A binder for this site on a DUF218 domain-containing protein from an unclassified Gloeocapsa faces mixed chemistry. Exposed leucines lie among arginines, acidic residues and polar loops, and covering the nonpolar surface risks burying charges without partners.

The target sequence is: MGIIPIRLIITLKTVPQPQAILILGGNVERIQQGIEFAKTHPDLDIWISCRPNACRYLKPFVNQERVYYDYCATDTLSNFICTLQPFLDQKIRYVYLLTSDYHLPRSSAIATIIFGSHGIAVEPISLPSDQSTSESWLLILRDSLRSLVWLIFKSSNK

The starting design is a 93-residue minibinder: HLPPDLRRLLAIFLQLMTGPPEDMPAIRAELLEFAAENPELGEPGERARAADAVDPEDPDAMDPAEQRLLEAMFRQMMRMFRRWQRRNGLPPF

Backbone model:
């Protein structure tokens, strides 16, 4: 855990600007707002992490050619597990993380653990929603613990 | 030697904290069943009462009322656990 802040400091000194946009798929409103954000960064590739059925529903609302879909994810944690290796392979070390305002604390906690442990920094971008209450601390705690467990067992797979 | 309701709540939260994400629909079903039996904990959200209203493509999706109910159930579990401790782990005097 103490290694993650050091890795992120090194990353941000080396890569001061985000290199890609990661949108966590979930609903049309989030995708539409995420695409509007992406229009202010026309040189960045857009990654959408979603299940195939959700992606099929969301694609009509995405009018961009620089979009990459990752279909592997089944939950919030797996959004980051599934995109980790593709980002490392493409040498992406700093990304905009786009999701709804209520979901951002849980997503950021997971991203800090999973991406941060591999030297990938995130710039959280809160997309406004109708939901005024952030997600429960119990869910954030659960997914933080799941992220740590995944790191431990991933290390043992080597 | 645990009271039945405490054992049930402990099982729900253990499954929440350690189980795979595909367990979330079963966890929500147990949560709603317990809430129906214990109305003082609050009402579940409209989406939770209508099982098909939750996005089946996102097992982590919970509306704010479901999340408040989850936190209320956690507080109830902790109260029951402390009561059980006093009865069995700490003498009356």
């Amino acid at each position: 855990m103490g290694i993650i802040p050091i890795r992120l400091i090194i990353t941000l000194k080396t890569v001061p600007q985000p290199q890609a946009i990661l949108i966590l798929g979930g609903n049309v409103e989030r995708i539409q707002q995420g695409i509007e954000f992406a229009k202010t960064h026309p040189d960045l590739d857009i990654w959408i992490s979603c299940r195939p059925n959700a992606c099929r529903y969301l694609k009509p609302f995405v009018n961009q050619e620089r979009v990459y879909y990752d279909y592997c994810a089944t939950d919030t944690l797996s959004n980051f597990i599934c995109t980790l290796q593709p980002f490392l392979d493409q040498k992406i070390r700093y990304v905009y993380l786009l999701t709804s305002d209520y979901h951002l604390p849980r997503s950021s906690a997971i991203a800090t653990i999973i991406f941060g442990s591999h030297g990938i920094a995130v710039e959280p971008i809160s997309l406004p929603s109708d939901q005024s209450t952030s997600e429960s601390w119990l869910l954030i705690l659960r997914d933080s613990l799941r992220s740590l467990v995944w790191l431990i067992f991933k290390s043992s797979n080597k | 030697h645990l009271p039945p309701d405490l054992r049930r709540l402990l099982a729900i939260f253990l499954q929440l904290m350690t189980g795979p994400p595909e367990d979330m629909p079963a966890i929500r079903a147990e949560l709603l069943e317990f809430a129906a039996e214990n109305p003082e904990l609050g009402e579940p959200g409209e989406r939770a009462r209508a099982a098909d209203a939750v996005d089946p493509e996102d097992p982590d999706a919970m509306d704010p009322a479901e999340q408040r109910l989850l936190e209320a159930m956690f507080r109830q579990m902790m109260r029951m656990f402390r009561r059980w401790q006093r009865r069995n782990g700490l003498p009356p005097f």

All structures and binding effects described here come from computational prediction, not laboratory measurement. Each round mutates the working design, the best so far, and is compared with it.

Round 1 changes binder Val54 to Asn and Phe74 to Trp: a predicted improvement. Trp74 rests against target Trp137 and Leu138, as the smaller ring did. Asn54 grazes target Gly26, where valine had no stable partner, and neighboring binder Asp55 gains a salt bridge to target Arg30. Either mutation could be responsible, and both are carried forward.

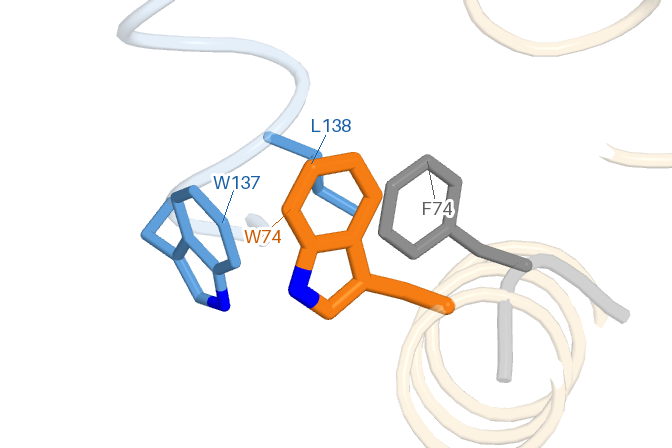
Binder Phe74 to Trp, with the old side chain gray, the new one orange, and target Trp137 and Leu138 blue. Dashes in these pictures mark polar contacts in a single prediction; the description keeps to bonds found in a majority of the models.

In round 2, mutating Asp52 to Ser, Pro64 to Leu and Leu70 to Asp is expected to strongly disfavor complex formation. No reliable binding pose emerges. Binder Leu70 lay against target Leu138 and Pro64 against target Gln131, while Asp52 had no lasting contact. Placing a charge beside leucine is a plausible cause, though it is not tested alone.

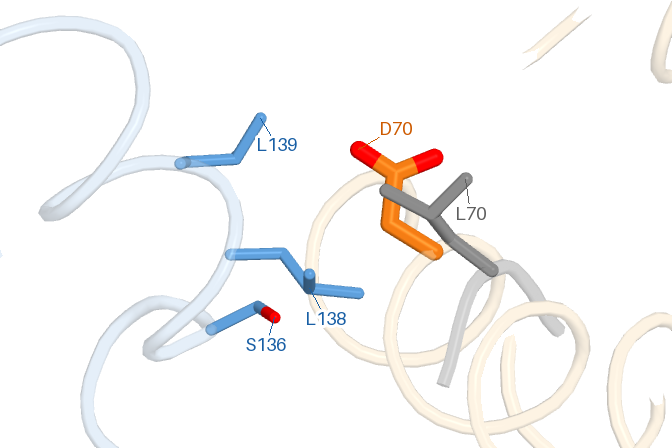
Leu70 to Asp, overlaid on the earlier pose, with target Ser136, Leu138 and Leu139.

Round 3, Arg49 to Ser with Glu71 to Asn, pushes predicted binding sharply downward. The binder's placement becomes uncertain. Its Arg49 had no regular partner, but Glu71 hydrogen-bonded to target Ser136, which the shorter, neutral asparagine may do less well.

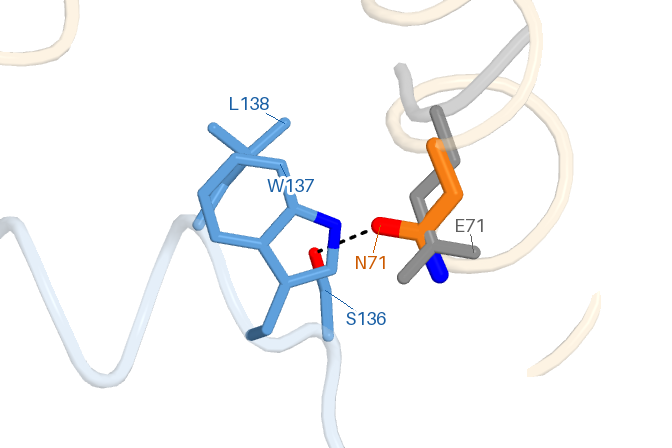
Glu71 to Asn beside target Ser136, Trp137 and Leu138.

Round 4 assesses Pro56 to Arg with Pro64 to Asp, and modelled binding is weaker than that of the working design. Only binder Pro64 touched the target consistently, at Gln131. Removing the prolines may loosen the backbone, but without a dependable pose the cause stays open.

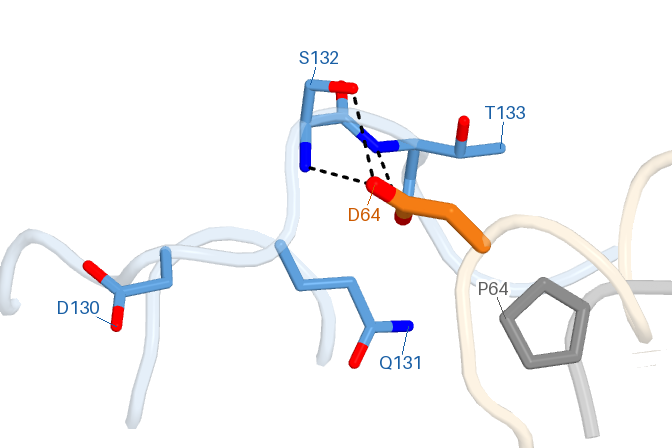
Pro64 to Asp near target Asp130, Gln131, Ser132 and Thr133.

According to the model, round 5's Asp52 to Asn, Asp60 to Glu, Trp74 to Phe and Phe93 to Ala greatly decrease binding. The complex is poorly defined. Binder Asp60 formed salt bridges with target Arg142 and Arg146 while close to target Asp75 and Asp143, so a longer acid might upset that balance. The reversal at position 74 may also contribute, whereas positions 52 and 93 had no stable contacts to lose.

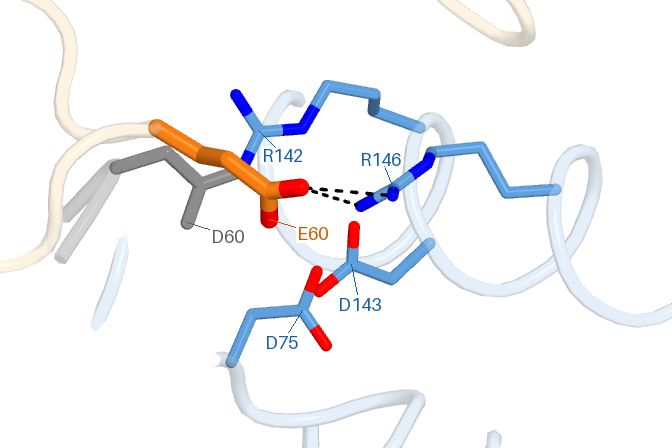
Asp60 to Glu among target Asp75, Arg142, Asp143 and Arg146.

Round 6 combines Met24 to Lys, Asp52 to Asn and Glu71 to Ile: a large predicted impairment. No trustworthy pose results. Isoleucine cannot keep the hydrogen bond to target Ser136, and lysine may be repelled by target Arg142, which binder Met24 brushed.

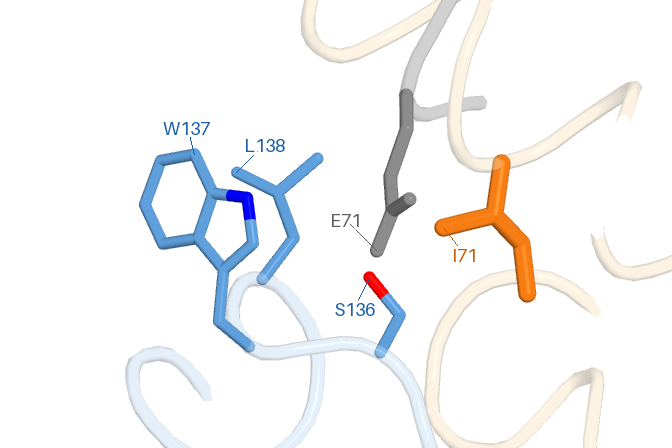
Glu71 to Ile, superimposed on the earlier pose, with target Ser136, Trp137 and Leu138.

In round 7, Phe13 to Ala with Glu71 to Lys is predicted to heavily disfavor complex formation. The binder finds no clear placement. The pair removes a ring that skimmed target Leu138 and reverses the charge facing target Ser136, and either could be costly.

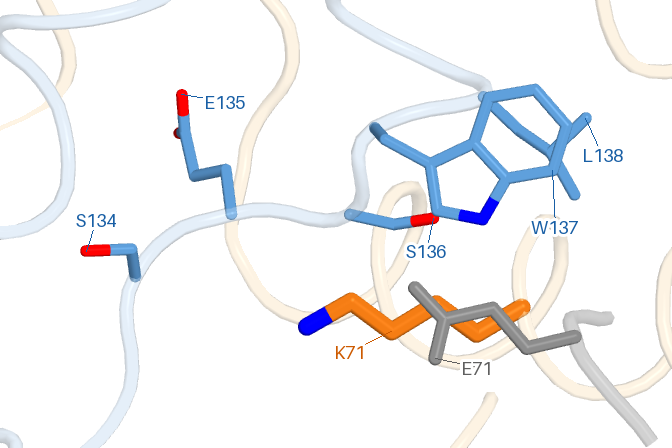
Glu71 to Lys, laid onto the earlier pose, with target Ser134 through Leu138.

Round 8, Phe13 to Ala with Glu71 to Arg, drives computed binding far downward. Again the pose is unreliable. Arginine may be a poor substitute for the carboxylate at target Ser136, but the shared Phe13 mutation prevents blaming charge alone.

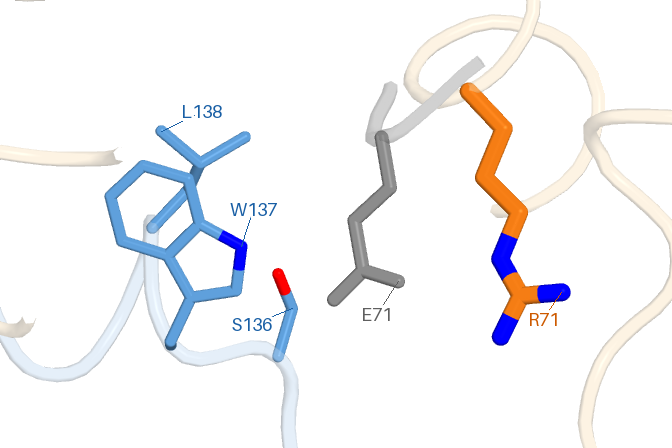
Glu71 to Arg, overlaid on the earlier pose, with target Ser136, Trp137 and Leu138.

Round 9 assesses Pro59 to Met with Glu71 to Thr, and predicted binding is much weaker than the working design's. Binder Pro59 sat against target Thr74, and the new contacts cannot be read with confidence. Threonine can hydrogen-bond, but may lack the reach or charge that suits target Ser136.

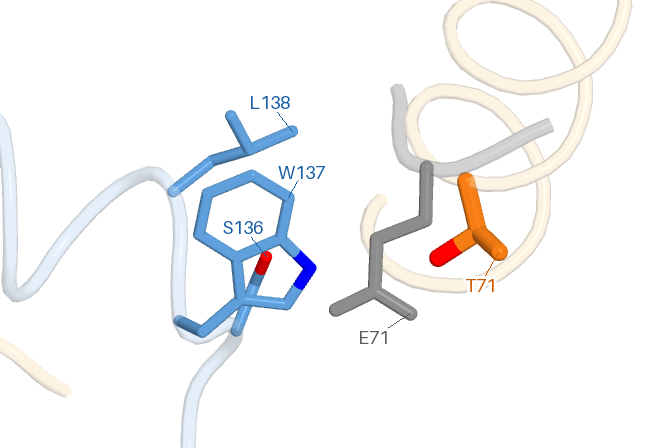
Glu71 to Thr, placed on the earlier pose, with target Ser136, Trp137 and Leu138.

In the model, round 10's Phe13 to Gln and Leu16 to Val decrease binding. The pose is uncertain. The shorter valine may lose binder Leu16's packing against target Arg142, while glutamine puts a polar group near target Leu138.

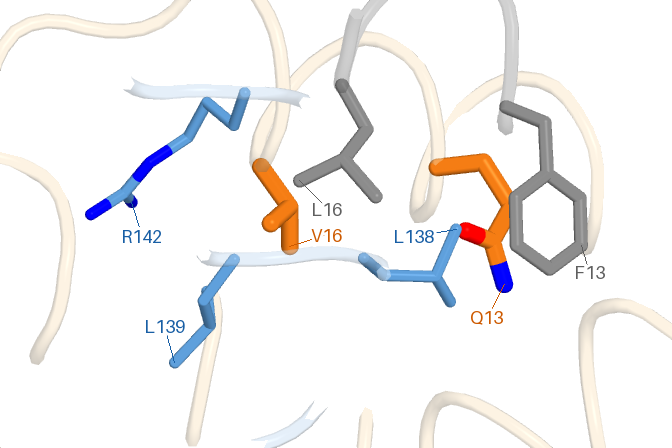
Leu16 to Val and Phe13 to Gln with target Leu138, Leu139 and Arg142.

Round 11 introduces Leu16 to Phe, Pro59 to Met and Phe81 to Leu: a computed improvement. Phe16 keeps the contact with target Arg142 and extends to Leu138 and Leu139, plausibly burying more nonpolar surface. Met59 only grazes target Thr74, and position 81 remains without a stable partner. Binder Gly19 gains a backbone hydrogen bond to target Arg146, while the Asp55 salt bridge disappears. All three mutations are kept.

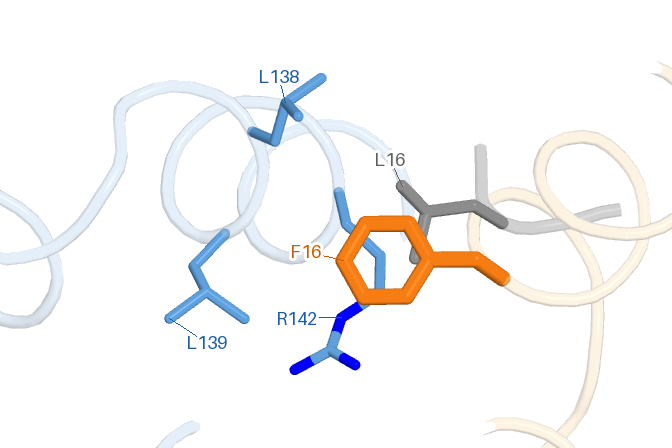
Leu16 to Phe beside target Leu138, Leu139 and Arg142.

In round 12, Phe16 to Tyr with Asp60 to Leu is expected to strongly disfavor complex formation. Tyr16 retains the ring's packing and adds hydrogen bonds, but Leu60 gives up the salt bridges to target Arg142 and Arg146, and the pose shifts. Losing the acid seems the likelier cause.

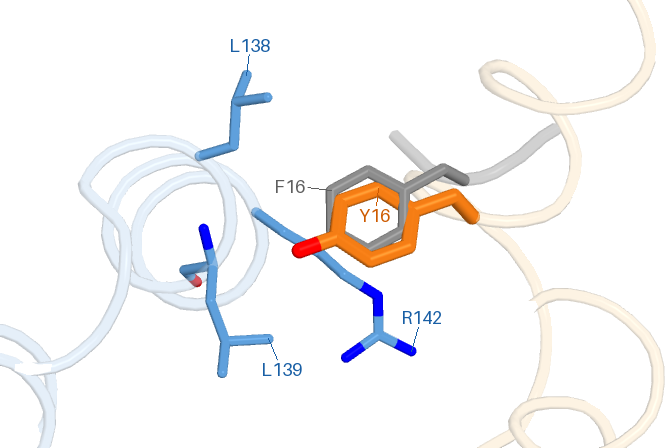
Phe16 to Tyr beside target Leu138, Leu139 and Arg142.

Round 13, Pro64 to Arg with Gln67 to Glu, pushes predicted binding upward. Local contacts do not explain this: Arg64 loses proline's contact with target Gln131, and Glu67 keeps glutamine's hydrogen bond to the target Ser136 backbone. The binder shifts, however, bringing Thr18 onto target Val149 and Pro21 onto target Asp75 and Leu77, while Phe16 leaves the leucines. Both mutations join the working design.

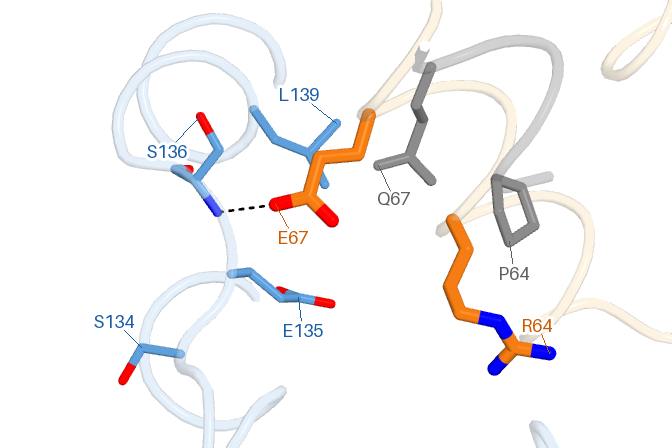
Gln67 to Glu and Pro64 to Arg, with the old binder overlaid on the new pose, near target Glu135, Ser136 and Leu139.

Round 14 assesses Asp58 to Tyr with Trp74 to Phe, and modelled binding is on par with the working design's. Tyr58 settles against target Arg51, but binder Glu57 loses its salt bridge there, perhaps an even trade. Either ring at position 74 reaches target Leu138. The pair is not adopted.

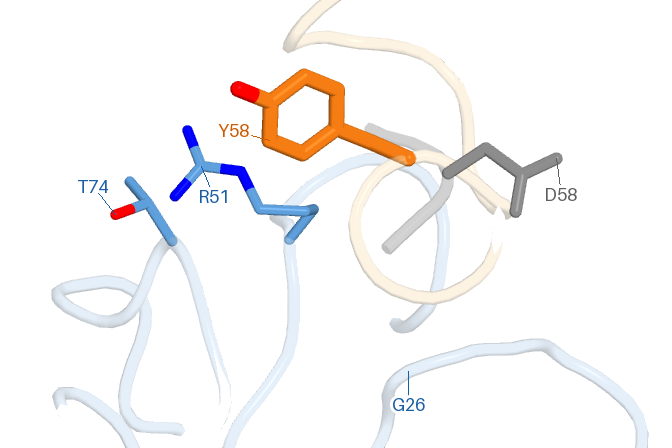
Asp58 to Tyr with target Gly26, Arg51 and Thr74.

According to the model, round 15's Glu57 to Asn, Asp58 to Tyr, Trp74 to Leu and Gln85 to Met increase binding. Position 57 leaves target Arg51 and Asn53 to lie against Asn27 and hydrogen-bond to the Val28 backbone. Binder Met59 and Asp60 also engage target Gly26, the latter backbone to backbone. Tyr58 and Leu74 touch the target only lightly and Met85 has no stable contact, so the closer fit to this target loop may explain the gain. All four are carried forward.

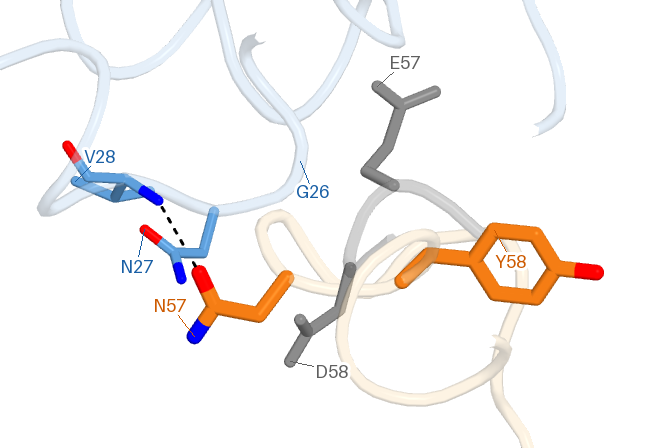
Glu57 to Asn and Asp58 to Tyr, with the old binder laid onto the new pose, near target Gly26, Asn27 and Val28.

Round 16 pairs Ala53 to Pro with Glu71 to Asp: a predicted wash. Position 53 exchanges a glancing contact with target Asn53 for one with Arg51, and position 71 likewise moves from target Ser136 to Leu138. The tolerance may reflect the retained charge, or Glu71's already diminished contact. The working design stands.

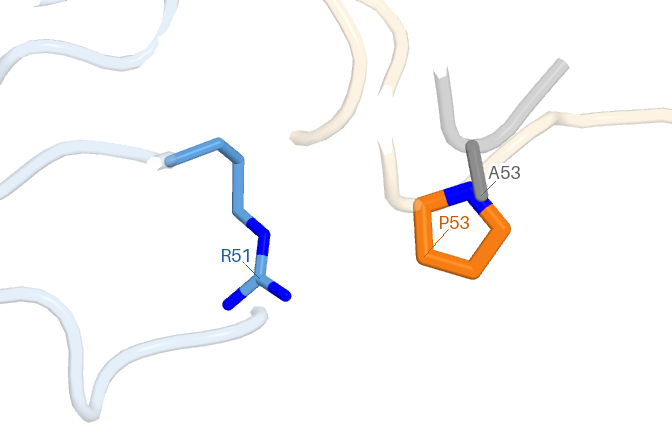
Ala53 to Pro near target Arg51.

In round 17, Met17 to Phe, Phe34 to Leu, Met59 to Gln and Asp60 to Glu are predicted to disfavor complex formation. Phe17 adds packing against target Leu138 and Leu141, Gln59 trades target Arg51 for a hydrogen bond to Asn79, and position 34 stays off the interface. Glu60 keeps the salt bridge to target Arg30 but loses the hydrogen bond to Asn27, and binder Arg64 loses a salt bridge it had acquired with target Glu135. These losses may outweigh the gains.

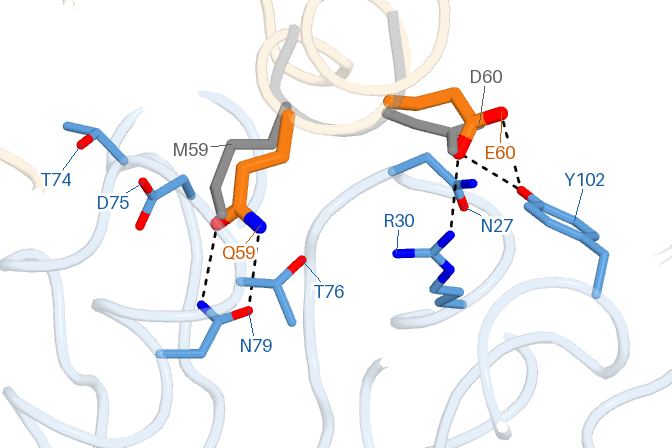
Met59 to Gln and Asp60 to Glu with target Asn27, Arg30, Thr74, Asp75, Asn79 and Tyr102.

The best design is that of round 15, which also inherits from rounds 1, 11 and 13. It has a confidently modelled interface and far better predicted binding than the start: HLPPDLRRLLAIFLQFMTGPPEDMPAIRAELLEFAAENPELGEPGERARAADANDPNYMDAMDRAEERLLEAMLRQMMRMLRRWMRRNGLPPF

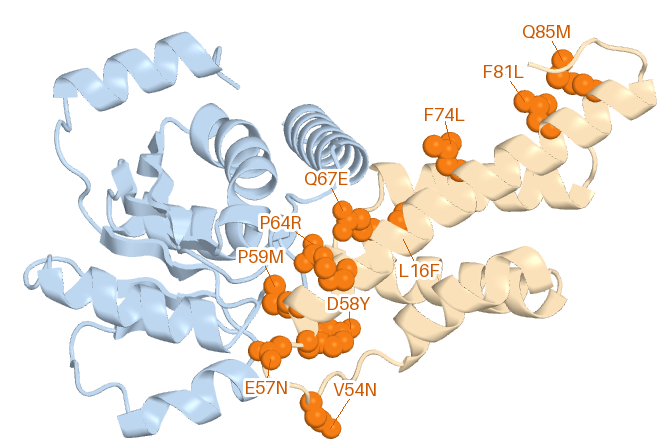
The final complex, with the target pale blue, the binder pale orange and side chains that differ from the start as orange spheres.

The predictions favor a binder that combines packing with well-placed polar groups. Binder Phe16, Met17, Thr18 and Leu70 cover the target helix from Leu138 to Val149, and Pro21 sits against target Leu77 and Ile81. The target's Gly26 to Val28 loop suits a small amide at binder position 57, methionine at 59 and aspartate at 60, which also reaches target Arg30 and Tyr102. Binder Asp63, Arg64 and Glu66 meet opposite charges on target Arg106, Glu135 and Arg142, respectively, while Glu67 bonds to the target Ser136 backbone.

The predictions argue against a nonacidic residue at binder position 71, at least in the earlier pose, and against aspartate at 70, valine at 16, or replacing Asp60 or Phe13. Because every mutation arrives with others, these preferences remain inferences from combinations.